# Side-chain replacements in a nanobody against a UPF0235 protein

The target is UPF0235 protein A3H29_11520, from unclassified Acidobacteriota.

Target sequence: MLADPAAEMIAPAPGGVLLAVRIVPRAGRSGVAGIRDGALLVRVNAPPVEGAANAELIEVLARLLDVPKRAVTIVAGERSRLKRVRVEGMTVEDVNAKCRMPNAQ

Starting nanobody, numbered sequentially along the chain: QVQLVESGGGVVQPGRSLRLSCAASGSTDSIVLMGWYRQAPGKQRELVASINILLLLINYADSVKGRFTISRDNSKNTMYLQMNSLKPEDTAVYYCYARAFGGGGGSGLEAYDYWGQGTQVTVSS

All structures and binding effects here were computed, not measured, and could be mistaken.

## CDR3 and its neighbors

With Arg99Tyr and Phe101Arg introduced into the starting binder, predicted binding weakened greatly. Arg99 had formed salt bridges with the target's Asp4 and Asp37, while Phe101 had rested against its Arg22, Ala39, Leu41 and Leu82. The mutant could not be placed reliably on the target. A positive charge in a largely nonpolar patch beside an arginine was a plausible problem, though the replacements were not tested separately. The starting sequence remained the working design.

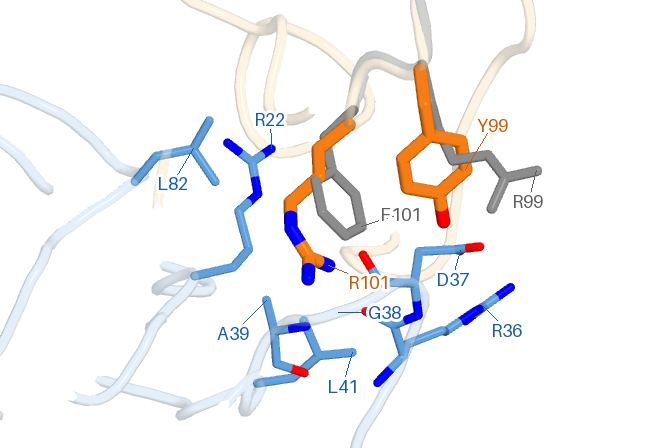
Phe101Arg and Arg99Tyr overlaid on the earlier pose near target Arg22, Asp37, Leu41 and Leu82, with old side chains gray, new ones orange and target residues blue. Here and below, any dashes link polar atoms that lie close in one sampled model; only those that persist from model to model count as bonds in the text.

The binder bearing Ile53Arg and Gly108Asp was predicted to outperform the working design, and both replacements were kept. In CDR3, Asp108 preserved glycine's backbone hydrogen bond to target Arg22 and added a salt bridge to Arg81. Arg53 in CDR2, like the isoleucine before it, only grazed the target. Contacts also rearranged around the target's short N-terminal helix, with new hydrogen bonds from the binder's Ser50 and Asn52. The charge pair offered the simplest explanation, but not the only one.

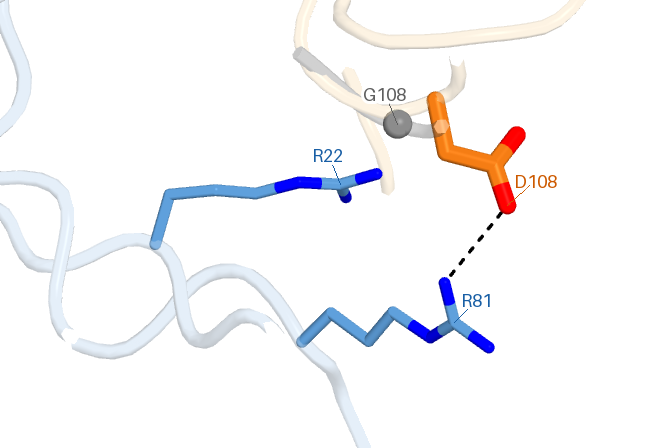
Gly108Asp with the target's Arg22 and Arg81.

Predicted binding after Leu33Tyr and Asp108Gln was sharply reduced, and the model offered no dependable arrangement of the complex. Leu33 in CDR1 had lain against the target's Ala6 and Ala7, where a tyrosine may have been too bulky. Glutamine at 108 could still form hydrogen bonds but lacked the charge needed for the salt bridge to target Arg81. Neither replacement was retained.

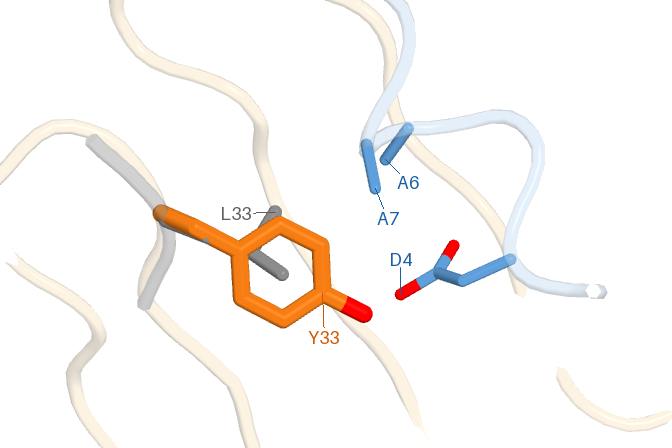
Leu33Tyr overlaid on the earlier pose beside target Asp4, Ala6 and Ala7.

When Leu33Lys, Asn59Arg and Phe101Gln entered the working design, modelled binding declined steeply. Two hydrophobic contact residues had become polar or charged, and Asn59 in CDR2, which had hydrogen-bonded to target Asp4 and touched Pro5, had become much longer. With no trustworthy pose to inspect, the damage could not be assigned to any one position, and the mutant was dropped.

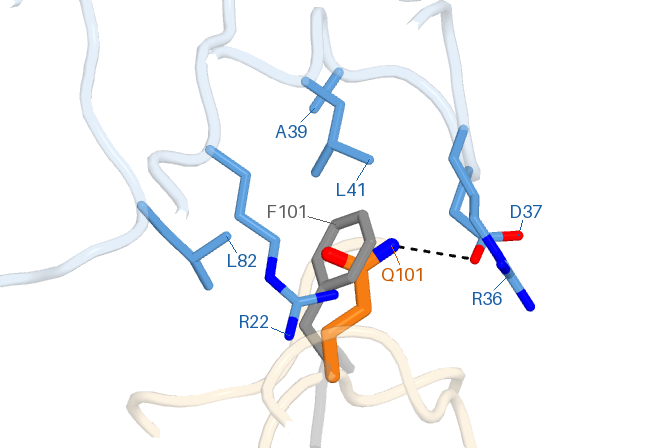
Phe101Gln among the target's Arg22, Ala39, Leu41 and Leu82.

For the Leu57Thr and Leu109Tyr mutant, binding was expected to be stronger than the working design's. Leu109 had touched the target's Val24, whereas tyrosine also reached Ala33 and Leu41. At position 57, leucine's contact with target Ala11 faded to a light touch. The broad aromatic ring covering more nonpolar surface seemed the likelier source of the gain, and this mutant became the working design.

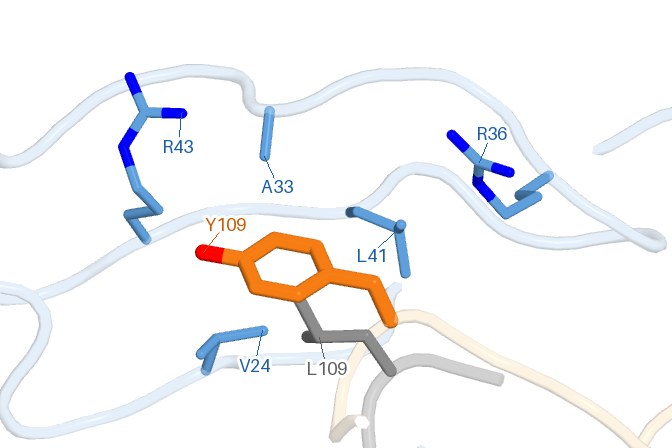
Leu109Tyr with the target's Val24, Ala33 and Leu41.

## CDR2 along the target's strands

Introducing Ile51Val, Leu54Val and Arg99Tyr weakened predicted binding severely, leaving no credible pose. Ile51 had only brushed target Ala6. Leu54 had lain against Ala20, Leu82 and Lys83, with its backbone hydrogen-bonded to Arg84, and Arg99 had paired with Asp37. Trimming two side chains and removing a charge at once left the cause unresolved, and the working design was unchanged.

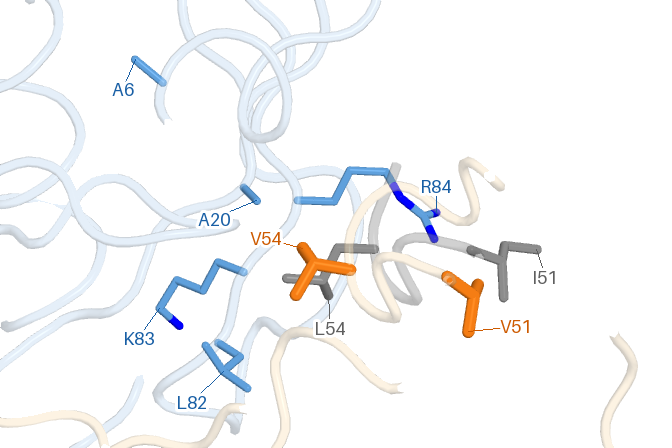
Leu54Val and Ile51Val near target Ala6, Ala20, Leu82 and Arg84.

The binder bearing Leu55Phe and Thr57Trp fell far short of the working design in predicted binding and was set aside. Leu55 had nestled among the target's Met9, Ile10, Ala11, Leu18, Leu19 and Ala20, while Thr57 sat at the margin. The mutant's position on the target was uncertain. Hydrophobic character alone was evidently not enough, perhaps because one or both rings did not fit the available space.

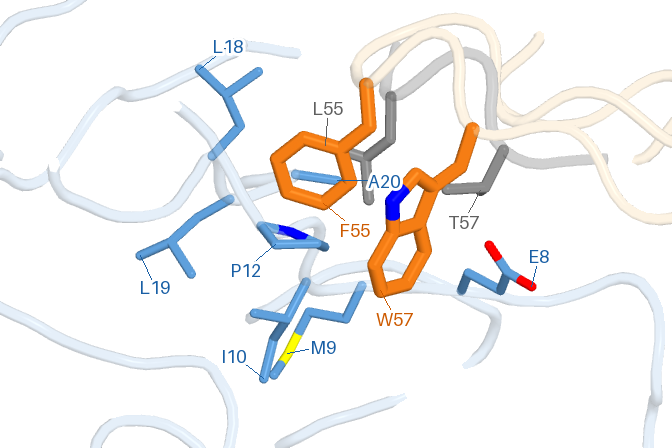
Leu55Phe and Thr57Trp beside target Met9, Ile10, Leu18 and Ala20.

Modelled binding after Ile51Phe and Leu55Ser was greatly reduced, again without a well-defined complex, so neither was kept. A small, polar serine would leave Leu55's hydrophobic site mostly empty. Taken with the previous mutant, this suggested a site that suited leucine's size and shape. However, phenylalanine at 51, a position with little target contact, might also have disturbed the loop.

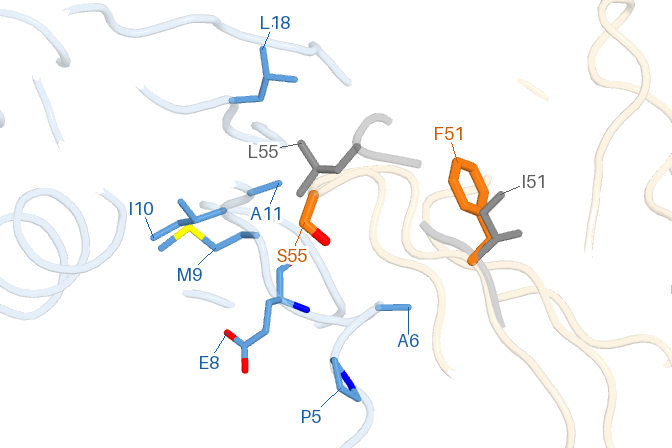
Leu55Ser and Ile51Phe overlaid on the earlier pose near target Ala6, Met9, Ile10 and Leu18.

When Ile51Ser, Leu54Met and Tyr109Ser were introduced, predicted binding dropped heavily. Met54 reproduced leucine's contacts, and Ser51 grazed target Ala6 just as isoleucine had. The visible loss was in CDR3, where Ser109 could only skim the surface that tyrosine had covered and the neighboring Asp108 lost its contact with target Val24. This pointed toward the missing ring, although an effect of Ser51 on the nanobody's fold could not be excluded. The mutant was discarded.

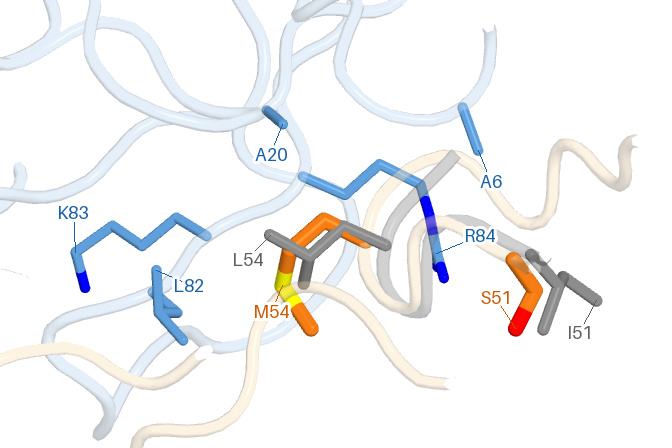
Leu54Met and Ile51Ser near target Ala6, Ala20, Leu82 and Arg84.

## CDR3 and the rim of the interface

For the mutant carrying Leu56Ile, Phe101Met and Tyr109Phe, expected binding was far weaker than the working design's, and it was not pursued. Each replacement looked conservative, yet no reliable pose emerged. Leu56 had made only glancing contact with target Arg84, and Phe109 retained a ring while losing the hydroxyl. Methionine may have been a poor substitute for the flat, rigid Phe101 between target Arg22 and Leu41, but that remained an inference.

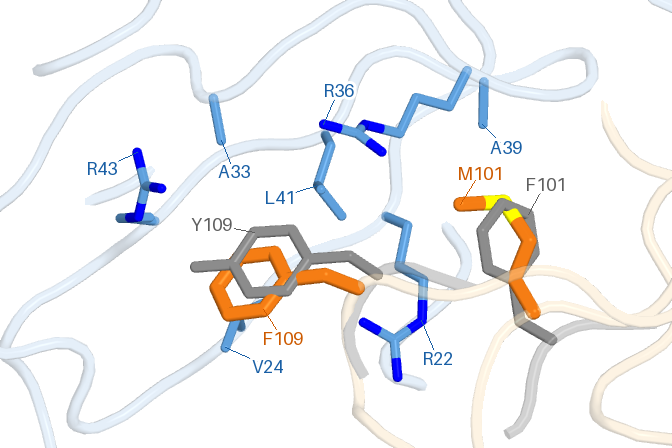
Phe101Met and Tyr109Phe with target Arg22, Val24, Ala33 and Leu41.

With Leu33Phe and Asp108Glu in the binder, predicted binding weakened. Glu108 kept aspartate's salt bridges to target Arg22 and Arg81 but lost the contact with Val24. Phe33 touched target Pro5 and Ala6 instead of Ala6 and Ala7, and the hydrogen bonds from binder Ser50 to Asp4 and from Asn52 to the Ala6 backbone disappeared. Preserving the charge was thus insufficient in this combination, even with a new salt bridge from Arg99 to target Asp4. The working design stood.

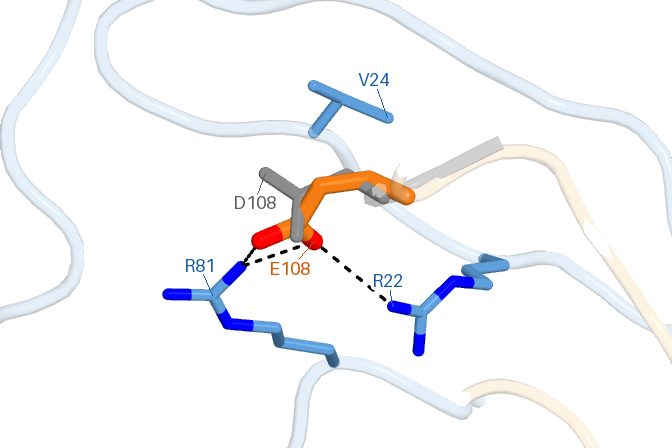
Asp108Glu with the target's Arg22, Val24 and Arg81.

The binder bearing Leu33Ile, Asp108Ser and Tyr109Leu was predicted to underperform the working design and was also left behind. Ser108 held the backbone hydrogen bond to target Arg22 but could form no salt bridges, and Leu109 reached only Val24. Ile33 shifted to target Pro5, while the binder's Ser50, Asn52 and Asn59 lost hydrogen bonds to the target's N-terminal region. Any of these losses could have contributed.

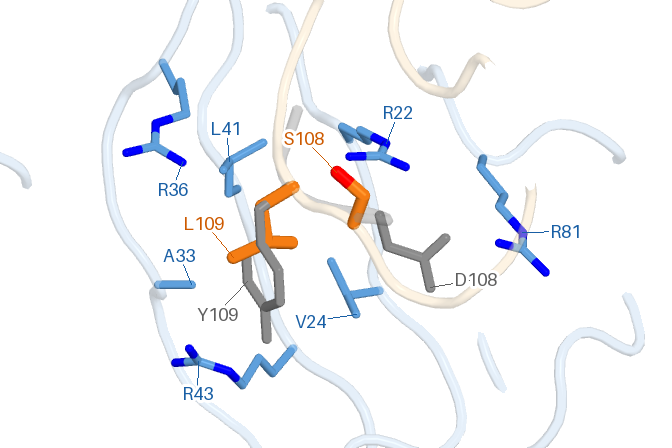
Tyr109Leu and Asp108Ser with target Arg22, Val24, Leu41 and Arg81.

Predicted binding after Arg53Ile, Ile58Thr and Tyr97Lys was improved, and all three were carried forward, returning position 53 to its original residue. Direct contacts explained little. Ile53 and Lys97 had no consistent contact with the target, and Thr58 only brushed its Pro5 and Ala6. Elsewhere, binder Leu33 gained contact with target Asp37 and Gly38, and Asn52 hydrogen-bonded to the Gly38 backbone, while Asp108 lost its backbone bond to Arg22. The benefit may have come indirectly, through how the loops sat.

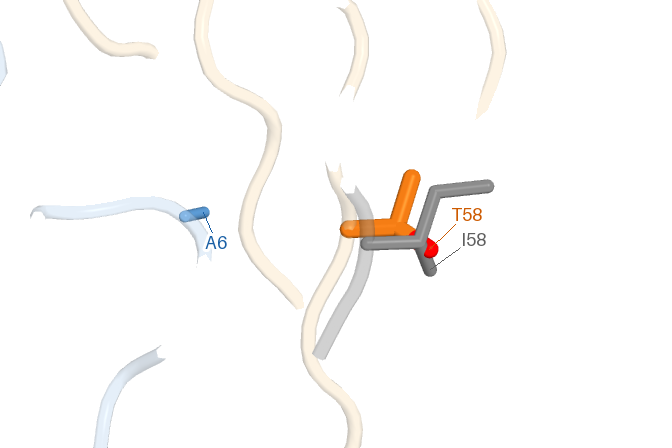
Ile58Thr beside the target's Ala6.

When Leu33Phe, Phe101His and Tyr109Trp were placed in the working design, modelled binding declined sharply and the nanobody shifted on the target. His101 formed hydrogen bonds to target Arg22 and the Asp37 backbone but gave up Ala39 and Leu41. Trp109, despite its size, lost Val24, Ala33 and Arg43, and Phe33 moved away from Asp37 and Gly38. The new polar contacts apparently did not compensate for the poorer fit, and the mutant was rejected.

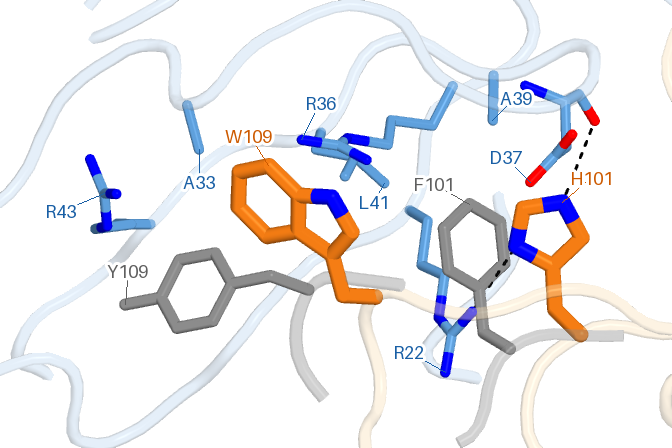
Phe101His and Tyr109Trp with target Arg22, Ala33, Asp37 and Leu41.

For the Leu56Arg and Tyr109Leu mutant, predicted binding was much weaker than the working design's. Arg56 brought a positive charge close to the target's Arg84, probably causing repulsion. Leu109 kept Ala33, Leu41 and the backbone hydrogen bond to Arg36, but lacked tyrosine's contacts with Val24 and Arg43. Both replacements had plausible costs, and neither was adopted.

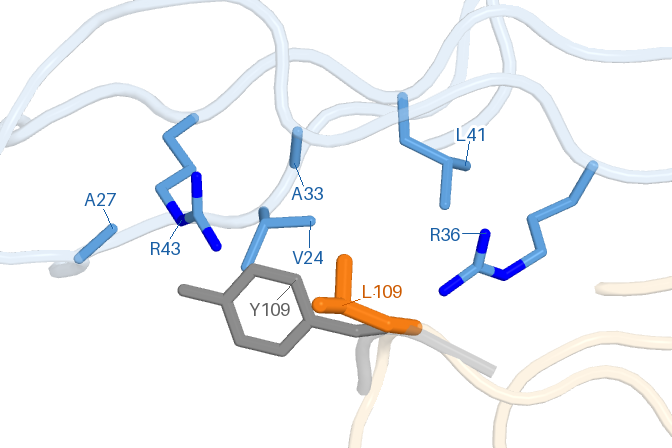
Tyr109Leu with the target's Val24, Ala33, Leu41 and Arg43.

## CDR1 and the surface around target Leu82

Introducing Asp29Glu, Leu54Val and Arg99Tyr improved predicted binding, and this mutant became the working design. Val54 kept target Ala20, Leu82 and the backbone bond to Arg84, and now lay against Arg84 instead of Lys83. Tyr99 touched Asp37 without a salt bridge, Glu29 stayed peripheral, and binder Val32 regained target Leu82. These modest changes did not clearly explain the gain. Leu54Val and Arg99Tyr had earlier fared badly alongside Ile51Val, implicating either that replacement or the different background sequence.

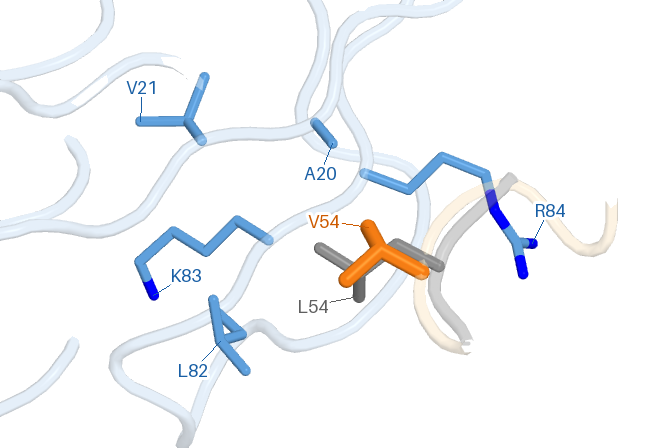
Leu54Val with the target's Ala20, Leu82, Lys83 and Arg84.

The binder bearing Ser30Phe and Leu33Glu was predicted to do far worse than the working design and could not be positioned with any certainty. Ser30 had only skimmed target Arg22 and Leu82, so phenylalanine added bulk at the edge. Glu33 replaced the leucine that had touched target Ala7, Asp37 and Gly38, probably putting like charges together where a nonpolar group had fitted. Neither replacement was kept.

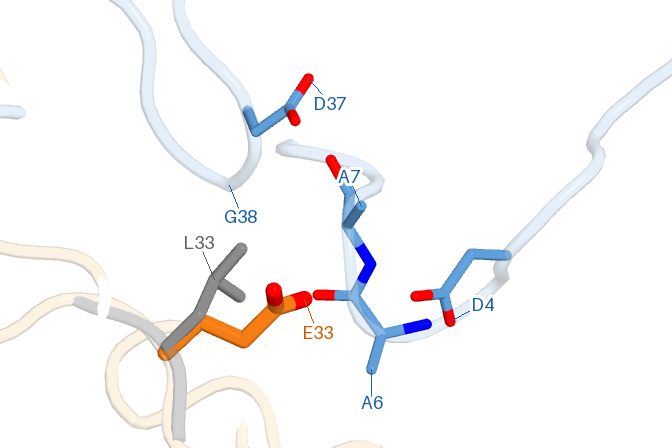
Leu33Glu overlaid on the earlier pose near target Asp4, Ala7, Asp37 and Gly38.

## The interface as a whole

The best design carried Asp29Glu, Leu54Val, Leu57Thr, Ile58Thr, Tyr97Lys, Arg99Tyr, Gly108Asp and Leu109Tyr. Its interface was modelled with confidence, and its predicted binding was far better than the starting nanobody's.

Its sequence: QVQLVESGGGVVQPGRSLRLSCAASGSTESIVLMGWYRQAPGKQRELVASINIVLLTTNYADSVKGRFTISRDNSKNTMYLQMNSLKPEDTAVYYCKAYAFGGGGGSDYEAYDYWGQGTQVTVSS

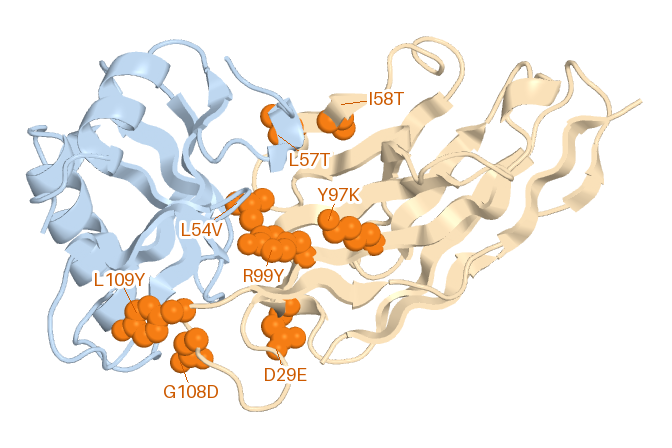
The whole final complex, with the target pale blue, the binder pale orange and side chains that differ from the start as orange spheres.

Because every mutant combined replacements, the preference at any single position remained an inference. In CDR3, the predictions favored Phe101 against the target's Arg22, Ala39, Leu41 and Leu82, and Tyr109 across its Val24, Ala33, Leu41 and Arg43. Between them, they favored a short acidic residue, Asp108, paired with target Arg81. Position 99 could do without its positive charge.

In CDR2, they favored Leu55 in the hydrophobic site around target Met9, Ile10 and Leu18, and an aliphatic residue such as valine at 54 against Ala20 and Leu82. Small polar side chains at 50 and 52 supplied hydrogen bonds to target Asp4 and the nearby backbone. In CDR1, leucine at 33 suited the surface formed by target Ala7, Asp37 and Gly38.

The predictions argued against a positive charge near target Arg84, and against charged or aromatic residues at binder position 33. Every mutant that replaced the binder's Leu33, Ile51, Leu55, Phe101, Asp108 or Tyr109 was predicted to bind less well, even when the new side chain was a close chemical relative.